A nanobody against a Burkholderia metal ABC transporter ATPase

The surface that the nanobody covers on this Burkholderia metal ABC transporter ATPase is made largely of β-strands. Aromatic and aliphatic side chains dominate one part of it, and charged ones cluster in another. All structures here are models, and every effect on binding is predicted from them rather than measured.

The target sequence, possibly a single domain of the protein, is: MGIWMQIAYFGFAGSTQLEAEASIHLMSLEQFSTHLAGCHLAIEAMDASTRQPRYDVRLDLIMRNGEFRPVPHMTGADPMDALERAFDLAERQLATTAGTGTHENRR

The starting nanobody is: QVQLQESGGGLVQAGGSLRLSCAASGTISSIAVSGWYRQAPGKEREFVATIFSGGNTFYADSVKGRFTISRDNAKNTVYLQMNSLKPEDTAVYYCAVRLWERRSDYNDDPYWGQGTQVTVSS

Backbone model:
Amino acid sequence: MGIWMQIAYFGFAGSTQLEAEASIHLMSLEQFSTHLAGCHLAIEAMDASTRQPRYDVRLDLIMRNGEFRPVPHMTGADPMDALERAFDLAERQLATTAGTGTHENRR
Amino acid sequence: QVQLQESGGGLVQAGGSLRLSCAASGTISSIAVSGWYRQAPGKEREFVATIFSGGNTFYADSVKGRFTISRDNAKNTVYLQMNSLKPEDTAVYYCAVRLWERRSDYNDDPYWGQGTQVTVSS
């Protein structure tokens, strides 16, 4: 039982494709499971009535010490790209906080 | 848009018990996370316990086995049962919640209560 995730959608029904993609990205955070308990992911379709809706991705990290670390929002026309950027930033933030280098140094 | 009211604090002897309550009112959308934090004089606020909408709970190491967080969704209330209290548990205890919200309503900070004093005498 590593890291859990809850997802909410606003302005659209979501998709199994988005959930599958989010699950793949969550796997990349498993390396931080000693400090990261889980995350909340919210995806919102803004201006959904237009031909070109924009998406906002919010990712909040929940640490095992109870700290709640919001990742800066990622927006864009492609929710998959915004999702990837949110998780990439989360990974960088987590790596910085674990930042002493440690056991995972290979070579 | 959401108001939180803590209650149940007070003075108690070491080894005793207290139950804190945090009632939420106002525009209650879906509560995603509820938690308890505490701050002793001259110290930084510290995490005590959280409960998520899916039922998962997390505790600070200093309170594991002694404190239990729970909720009653019908009353929009979260509880902290504090057993085997120690003088170092003396602090103001704050309730905090985060909601699932649209971007236009989203707040990076949680909603906080005003706090309730817990004093544990030796």

Numbering is sequential along each chain, not by an antibody scheme. Substitutions are always in the binder, and target residues are marked as such. Each candidate is compared with its parent, the best design up to that point, beginning with the starting nanobody.

The first candidate changes G to W at position 54 in CDR2 and E to V at position 101 in CDR3, and predicted binding drops. In the parent, G54 grazes target Q6 and the E101 backbone hydrogen-bonds to target R58. The candidate has no reliable placement, so any crowding by tryptophan remains conjecture.

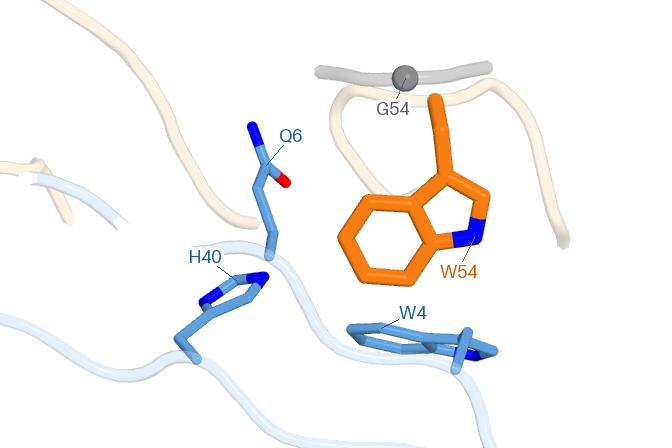
G to W at position 54 near target W4, Q6 and H40, with the old side chain gray, the new one orange and target residues blue. Throughout, dashed lines are the polar contacts of just the one model drawn; the text counts only contacts that most of the models share.

With G to Q at position 54 and R to Q at position 103 in CDR3, the complex is predicted to form about as readily. Q54 reaches target W4. Q103 gives up arginine's contact and salt bridge with target D56 but keeps the backbone hydrogen bond to target E44. Either the bridge matters little or Q54 offsets its loss. The parent stays.

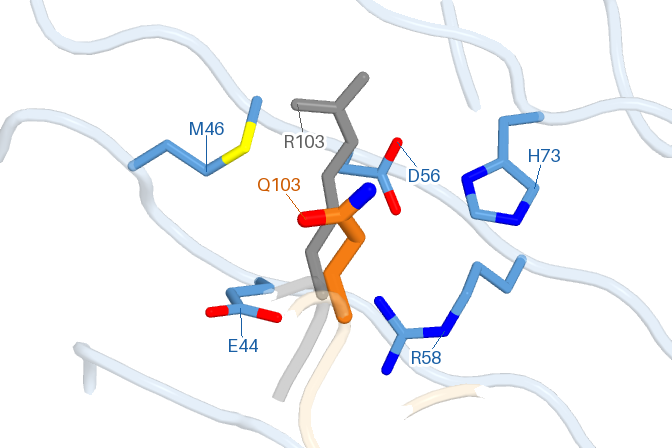
R to Q at position 103 near target E44, M46 and D56.

After F to Y at position 52 and N to R at position 56, both in CDR2, predicted binding is worse than the parent's. Both original residues lie against target W4, and F52 also meets target I62. A hydroxyl and a charge may suit this nonpolar patch poorly, though the new complex is too uncertain to confirm it.

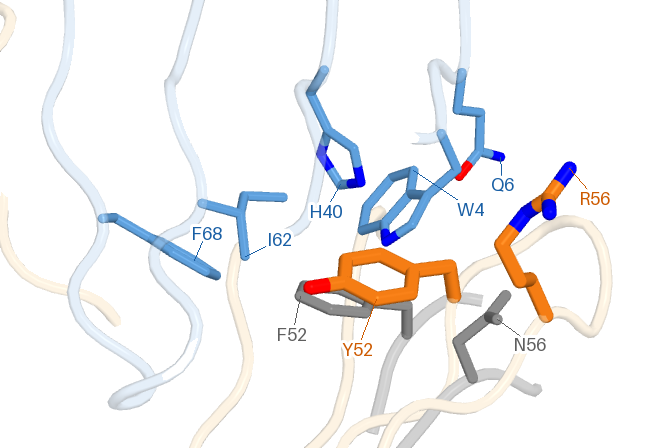
F to Y at position 52 and N to R at position 56 near target W4, Q6 and I62.

Under F to A at position 52 and E to Y at position 101, modelled binding is worse. Alanine removes the ring that covers target W4 and I62, while tyrosine adds bulk near target R58. No dependable arrangement emerges to distinguish their effects.

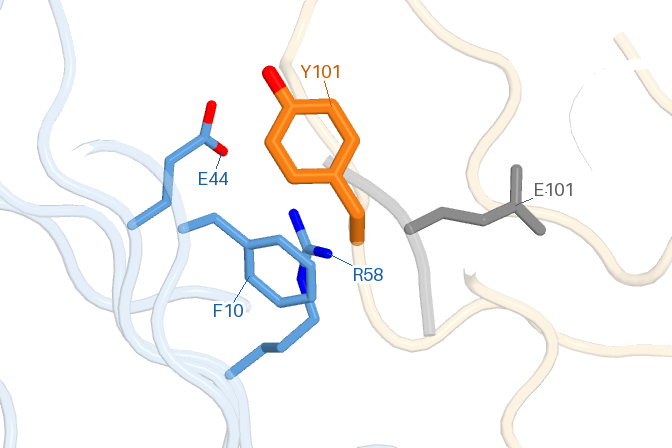
E to Y at position 101 near target F10, E44 and R58.

Given V to T at position 33 in CDR1 and S to Y at position 53 in CDR2, expected binding falls. V33 rests against target H40 and F68, and S53 hydrogen-bonds to target Q6. Making the former polar or the latter bulky could disturb this fit, but the candidate cannot be placed reliably.

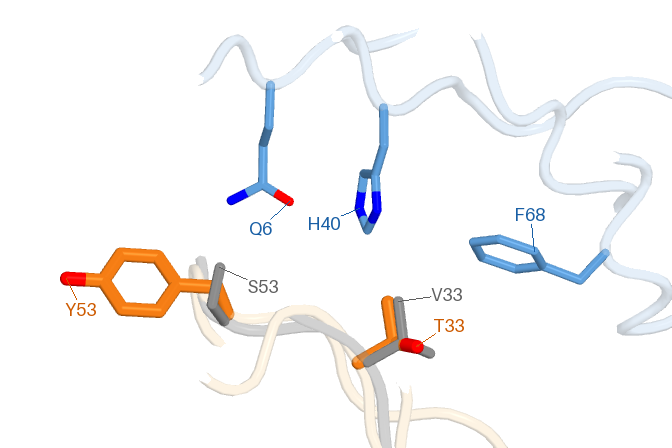
V to T at position 33 and S to Y at position 53, overlaid on the parent's pose near target Q6, H40 and F68.

Upon F to M at position 52 and W to Y at position 100 in CDR3, the complex is predicted to form less readily. The parent's W100 spreads across target Q6, A8, H40 and A42. A smaller ring there and a flexible chain at position 52 may cover the strands less well, although the resulting geometry is unresolved.

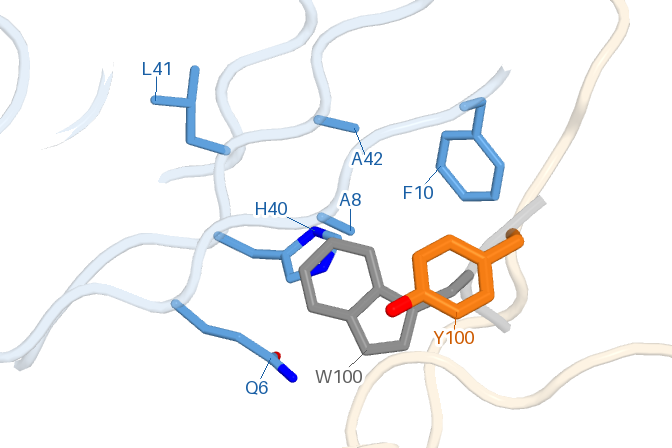
W to Y at position 100 near target Q6, A8, H40 and A42.

After G to Q at position 54 and N to Y at position 56, predicted binding is far better than the parent's. Y56 meets target W4, as asparagine did, but offers a broad aromatic face. Q54 makes no persistent contact, which points to the tyrosine without isolating it. Nearby, the A32 backbone gains a hydrogen bond to target Q6, V33 reaches target I62 and F52 reaches target G38, while R98 leaves target F68. This candidate becomes the parent.

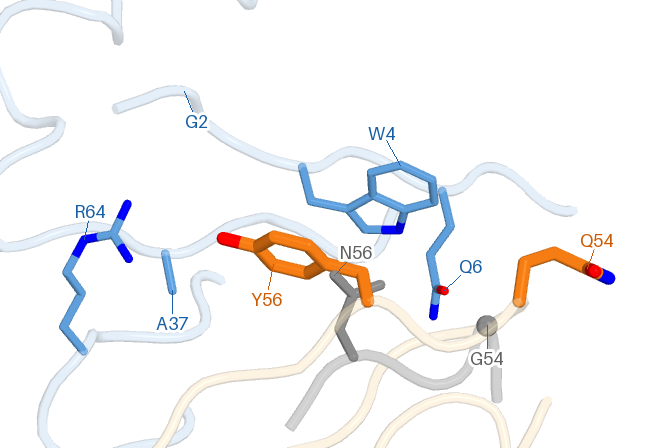
N to Y at position 56 and G to Q at position 54 near target W4, Q6 and A37.

Under Y to F at position 106 and P to V at position 110, both in CDR3, modelled binding is far worse. In the parent, Y106 touches target R58 and H73, and P110 touches target F68. Losing the hydroxyl or proline's rigidity might unsettle the loop, but no trustworthy complex is available to show which.

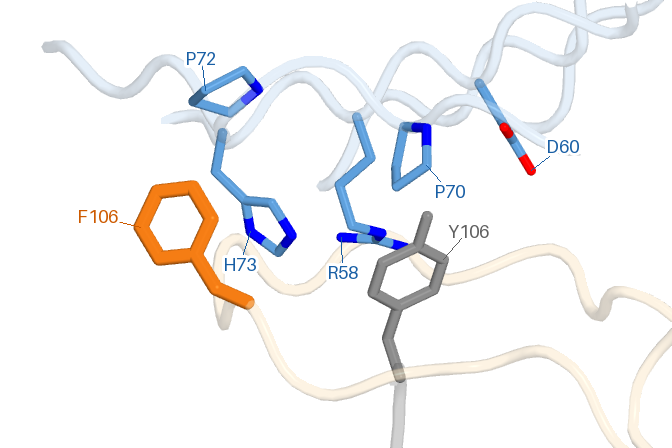
Y to F at position 106, overlaid on the parent's pose near target R58, D60 and H73.

Given T to M at position 50 in CDR2 and E to V at position 101, predicted binding rises. Threonine only skims target I62 and G66, whereas the longer methionine settles against both and target F68, plausibly filling a nonpolar gap. V101 trades a backbone hydrogen bond to target R58 for close contact with it. Q54 now engages target Q6 and the backbone of target I7, although other contacts lapse, including a salt bridge from R98 to target D60. Both substitutions pass into the new parent and share the credit.

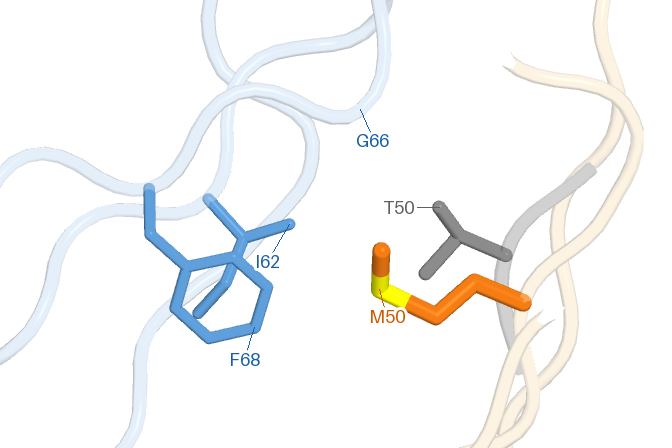
T to M at position 50 near target I62, G66 and F68.

Upon A to L at position 32 in CDR1 and R to K at position 102 in CDR3, the complex is expected to form less readily. The binder shifts, and L32 meets target H40 in place of the backbone hydrogen bond to target Q6, which S53 also releases. R102 lies against target F10 and forms a salt bridge with target E44, but K102 only brushes target H73. Keeping the charge does not preserve those contacts here.

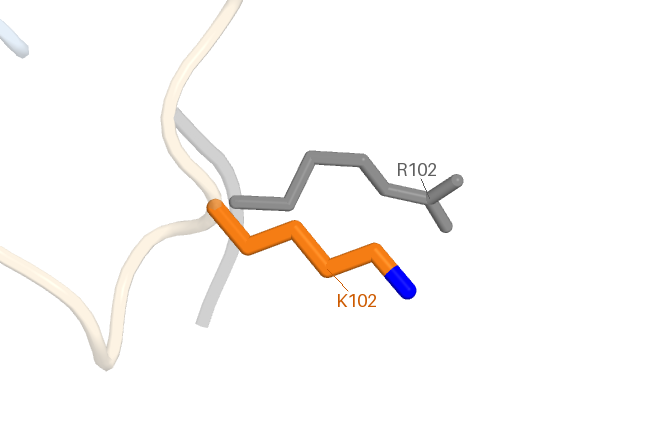
R to K at position 102, with the parent overlaid on the new pose and no target residue near enough to draw.

After V to T at position 33 and W to N at position 100, computed binding is far worse than the parent's. T33 loses target H40 and scarcely reaches target I62 and F68. N100 touches target A8 and hydrogen-bonds to target H40, but abandons target Q6, I7 and F10. The added polarity probably cannot repay the lost coverage.

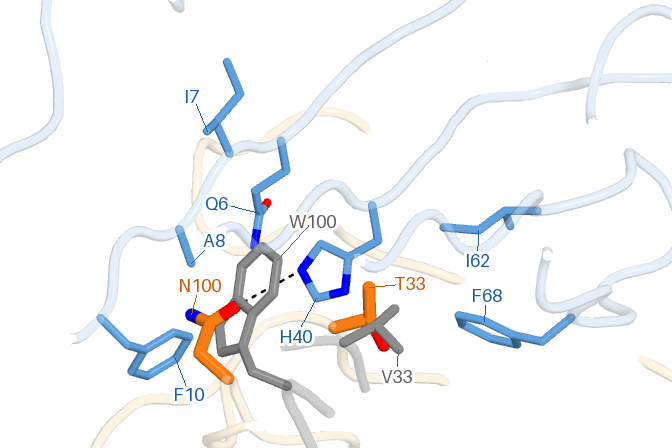
W to N at position 100 and V to T at position 33 near target A8, F10, H40 and F68.

Under R to K at position 103 and S to T at position 104 in CDR3, predicted binding is essentially unaffected. Like arginine, K103 keeps the backbone hydrogen bond to target E44 and lies along target M46 and D56. T104 adds a hydrogen bond to target E44 where serine has no lasting contact, without evident benefit. The parent is retained.

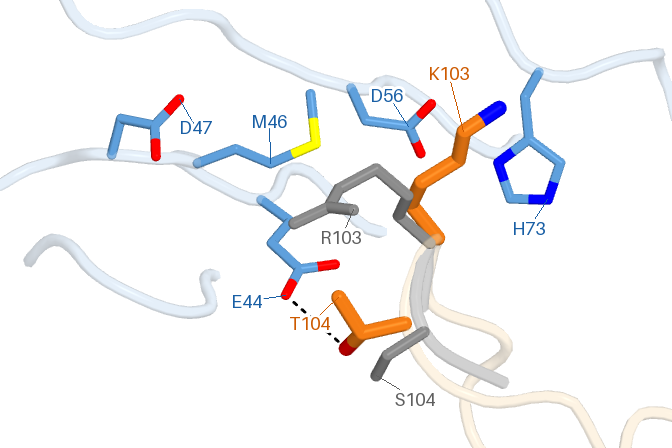
R to K at position 103 and S to T at position 104 near target E44, M46 and D56.

Given Q to G at position 54 and Y to N at position 56, which restore the starting residues, predicted binding drops sharply. G54 keeps only its backbone hydrogen bond to target Q6, N56 hardly reaches target W4, and A32 and F52 lose their contacts with target Q6. The pair thus seems to remain important with M50 and V101 present.

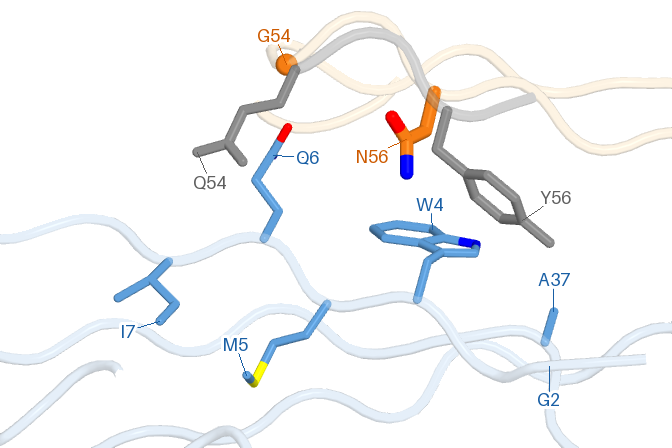
Q to G at position 54 and Y to N at position 56 near target W4, Q6 and I7.

Upon M to V at position 50 and R to L at position 102, the complex is predicted to form far less readily. Valine probably lacks methionine's reach toward target I62, G66 and F68, and leucine cannot form a salt bridge with target E44. The candidate finds no convincing orientation, leaving both explanations open.

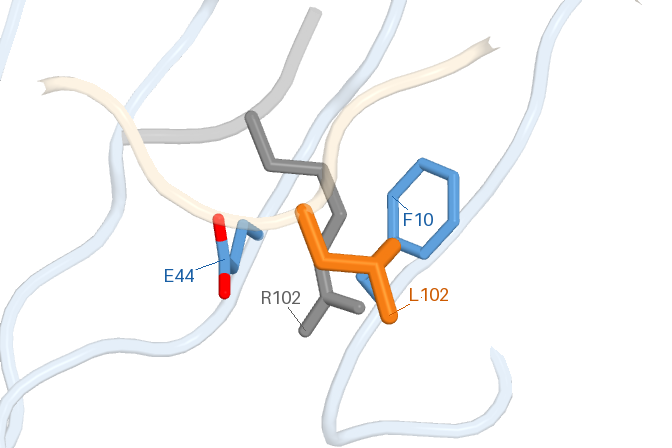
R to L at position 102, overlaid on the parent's pose near target F10 and E44.

After W to F at position 100 and R to P at position 102, modelled binding is far below the parent's. F100 still covers much of the same surface, exchanging target F10 for target L41 and A42. P102 keeps target F10 but loses target E44, and A32 and S53 lose backbone hydrogen bonds to target Q6. These polar losses may outweigh the retained aromatic contact.

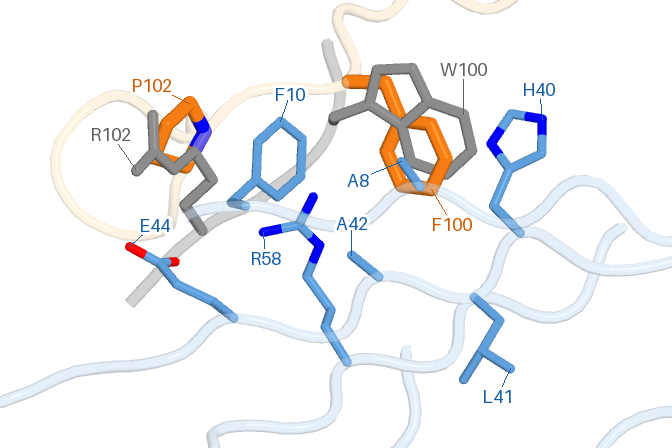
W to F at position 100 and R to P at position 102 near target F10, H40 and E44.

Under F to I at position 52 and D to Y at position 108 in CDR3, expected binding is worse. I52 keeps target W4 and Q6 but loses target G38, H40 and I62, suggesting that a branched chain cannot span what the ring does. Y108 gives up a salt bridge with target R58, instead touching target F68 and P70 and hydrogen-bonding to the former's backbone. Either loss could contribute.

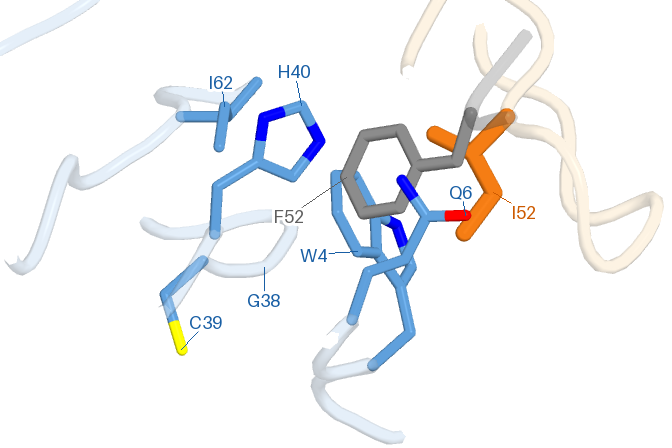
F to I at position 52 near target W4, Q6, H40 and I62.

Given F to P at position 52 and Y to R at position 56, predicted binding falls steeply. Of phenylalanine's partners, P52 retains only target W4, and R56 merely grazes target G2 and W4. Q54 also loses its hydrogen bond to target I7. Removing both rings likely leaves this patch poorly covered.

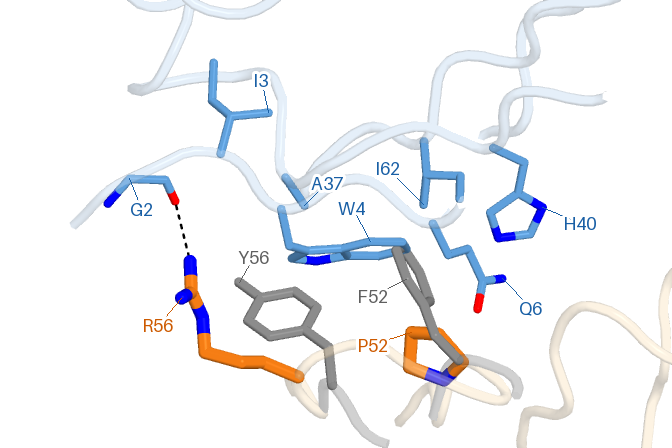
F to P at position 52 and Y to R at position 56 near target W4, H40 and I62.

Upon W to Y at position 100 and R to W at position 102, the complex is predicted to form much less readily. Y100 gains target A42 but loses target Q6 and I7. W102 lies against target F10, A42 and E44 without a salt bridge, and A32 and S53 lose their hydrogen bonds to target Q6. Added bulk apparently does not replace these interactions.

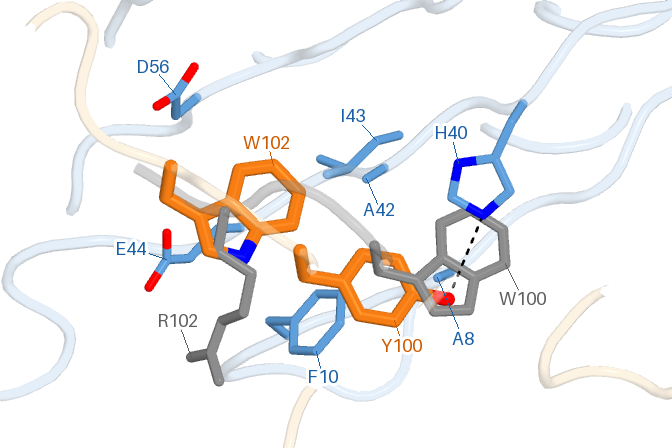
W to Y at position 100 and R to W at position 102 near target F10, H40 and E44.

After Q to N at position 54 and R to F at position 103, predicted binding is far worse than the parent's. The shorter N54 keeps only the backbone hydrogen bond to target Q6 and loses target I7, while F58 leaves target I62. F103 preserves arginine's contacts, though a nonpolar ring may sit poorly beside acidic target E44 and D56. The contacts do not fully explain so large a loss.

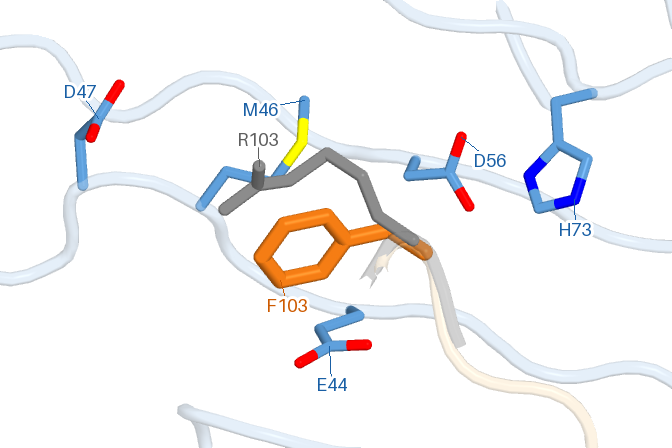
R to F at position 103 near target E44, M46 and D56.

The best design overall therefore carries M50, Q54, Y56 and V101. Its modelled interface is confident, and its predicted binding is far better than that of the starting nanobody.

Its sequence is: QVQLQESGGGLVQAGGSLRLSCAASGTISSIAVSGWYRQAPGKEREFVAMIFSQGYTFYADSVKGRFTISRDNAKNTVYLQMNSLKPEDTAVYYCAVRLWVRRSDYNDDPYWGQGTQVTVSS

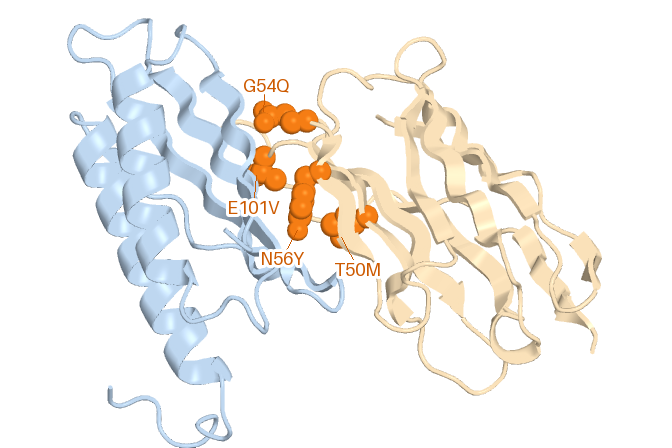
The final complex, with the target pale blue, the binder pale orange and the side chains that differ from the start as orange spheres.

The predictions favor a binder that covers the target's nonpolar strand surface and adds polar contacts around it, though paired substitutions make each assignment an inference. On the binder, they favor phenylalanine at position 52 and tyrosine at 56 against target W4, methionine at 50 and valine at 33 against target F68, and tryptophan at 100 across target Q6, A8, F10 and H40. They also favor A32, S53 and Q54 hydrogen-bonding to target Q6, and arginine at 102 pairing with target E44. Valine is accommodated at position 101, and the long polar side chains tried at 103 appear tolerated. The predictions argue against replacing F52, W100 or R102, even conservatively, against shortening M50 or Q54, and against arginine at 56 or threonine at 33.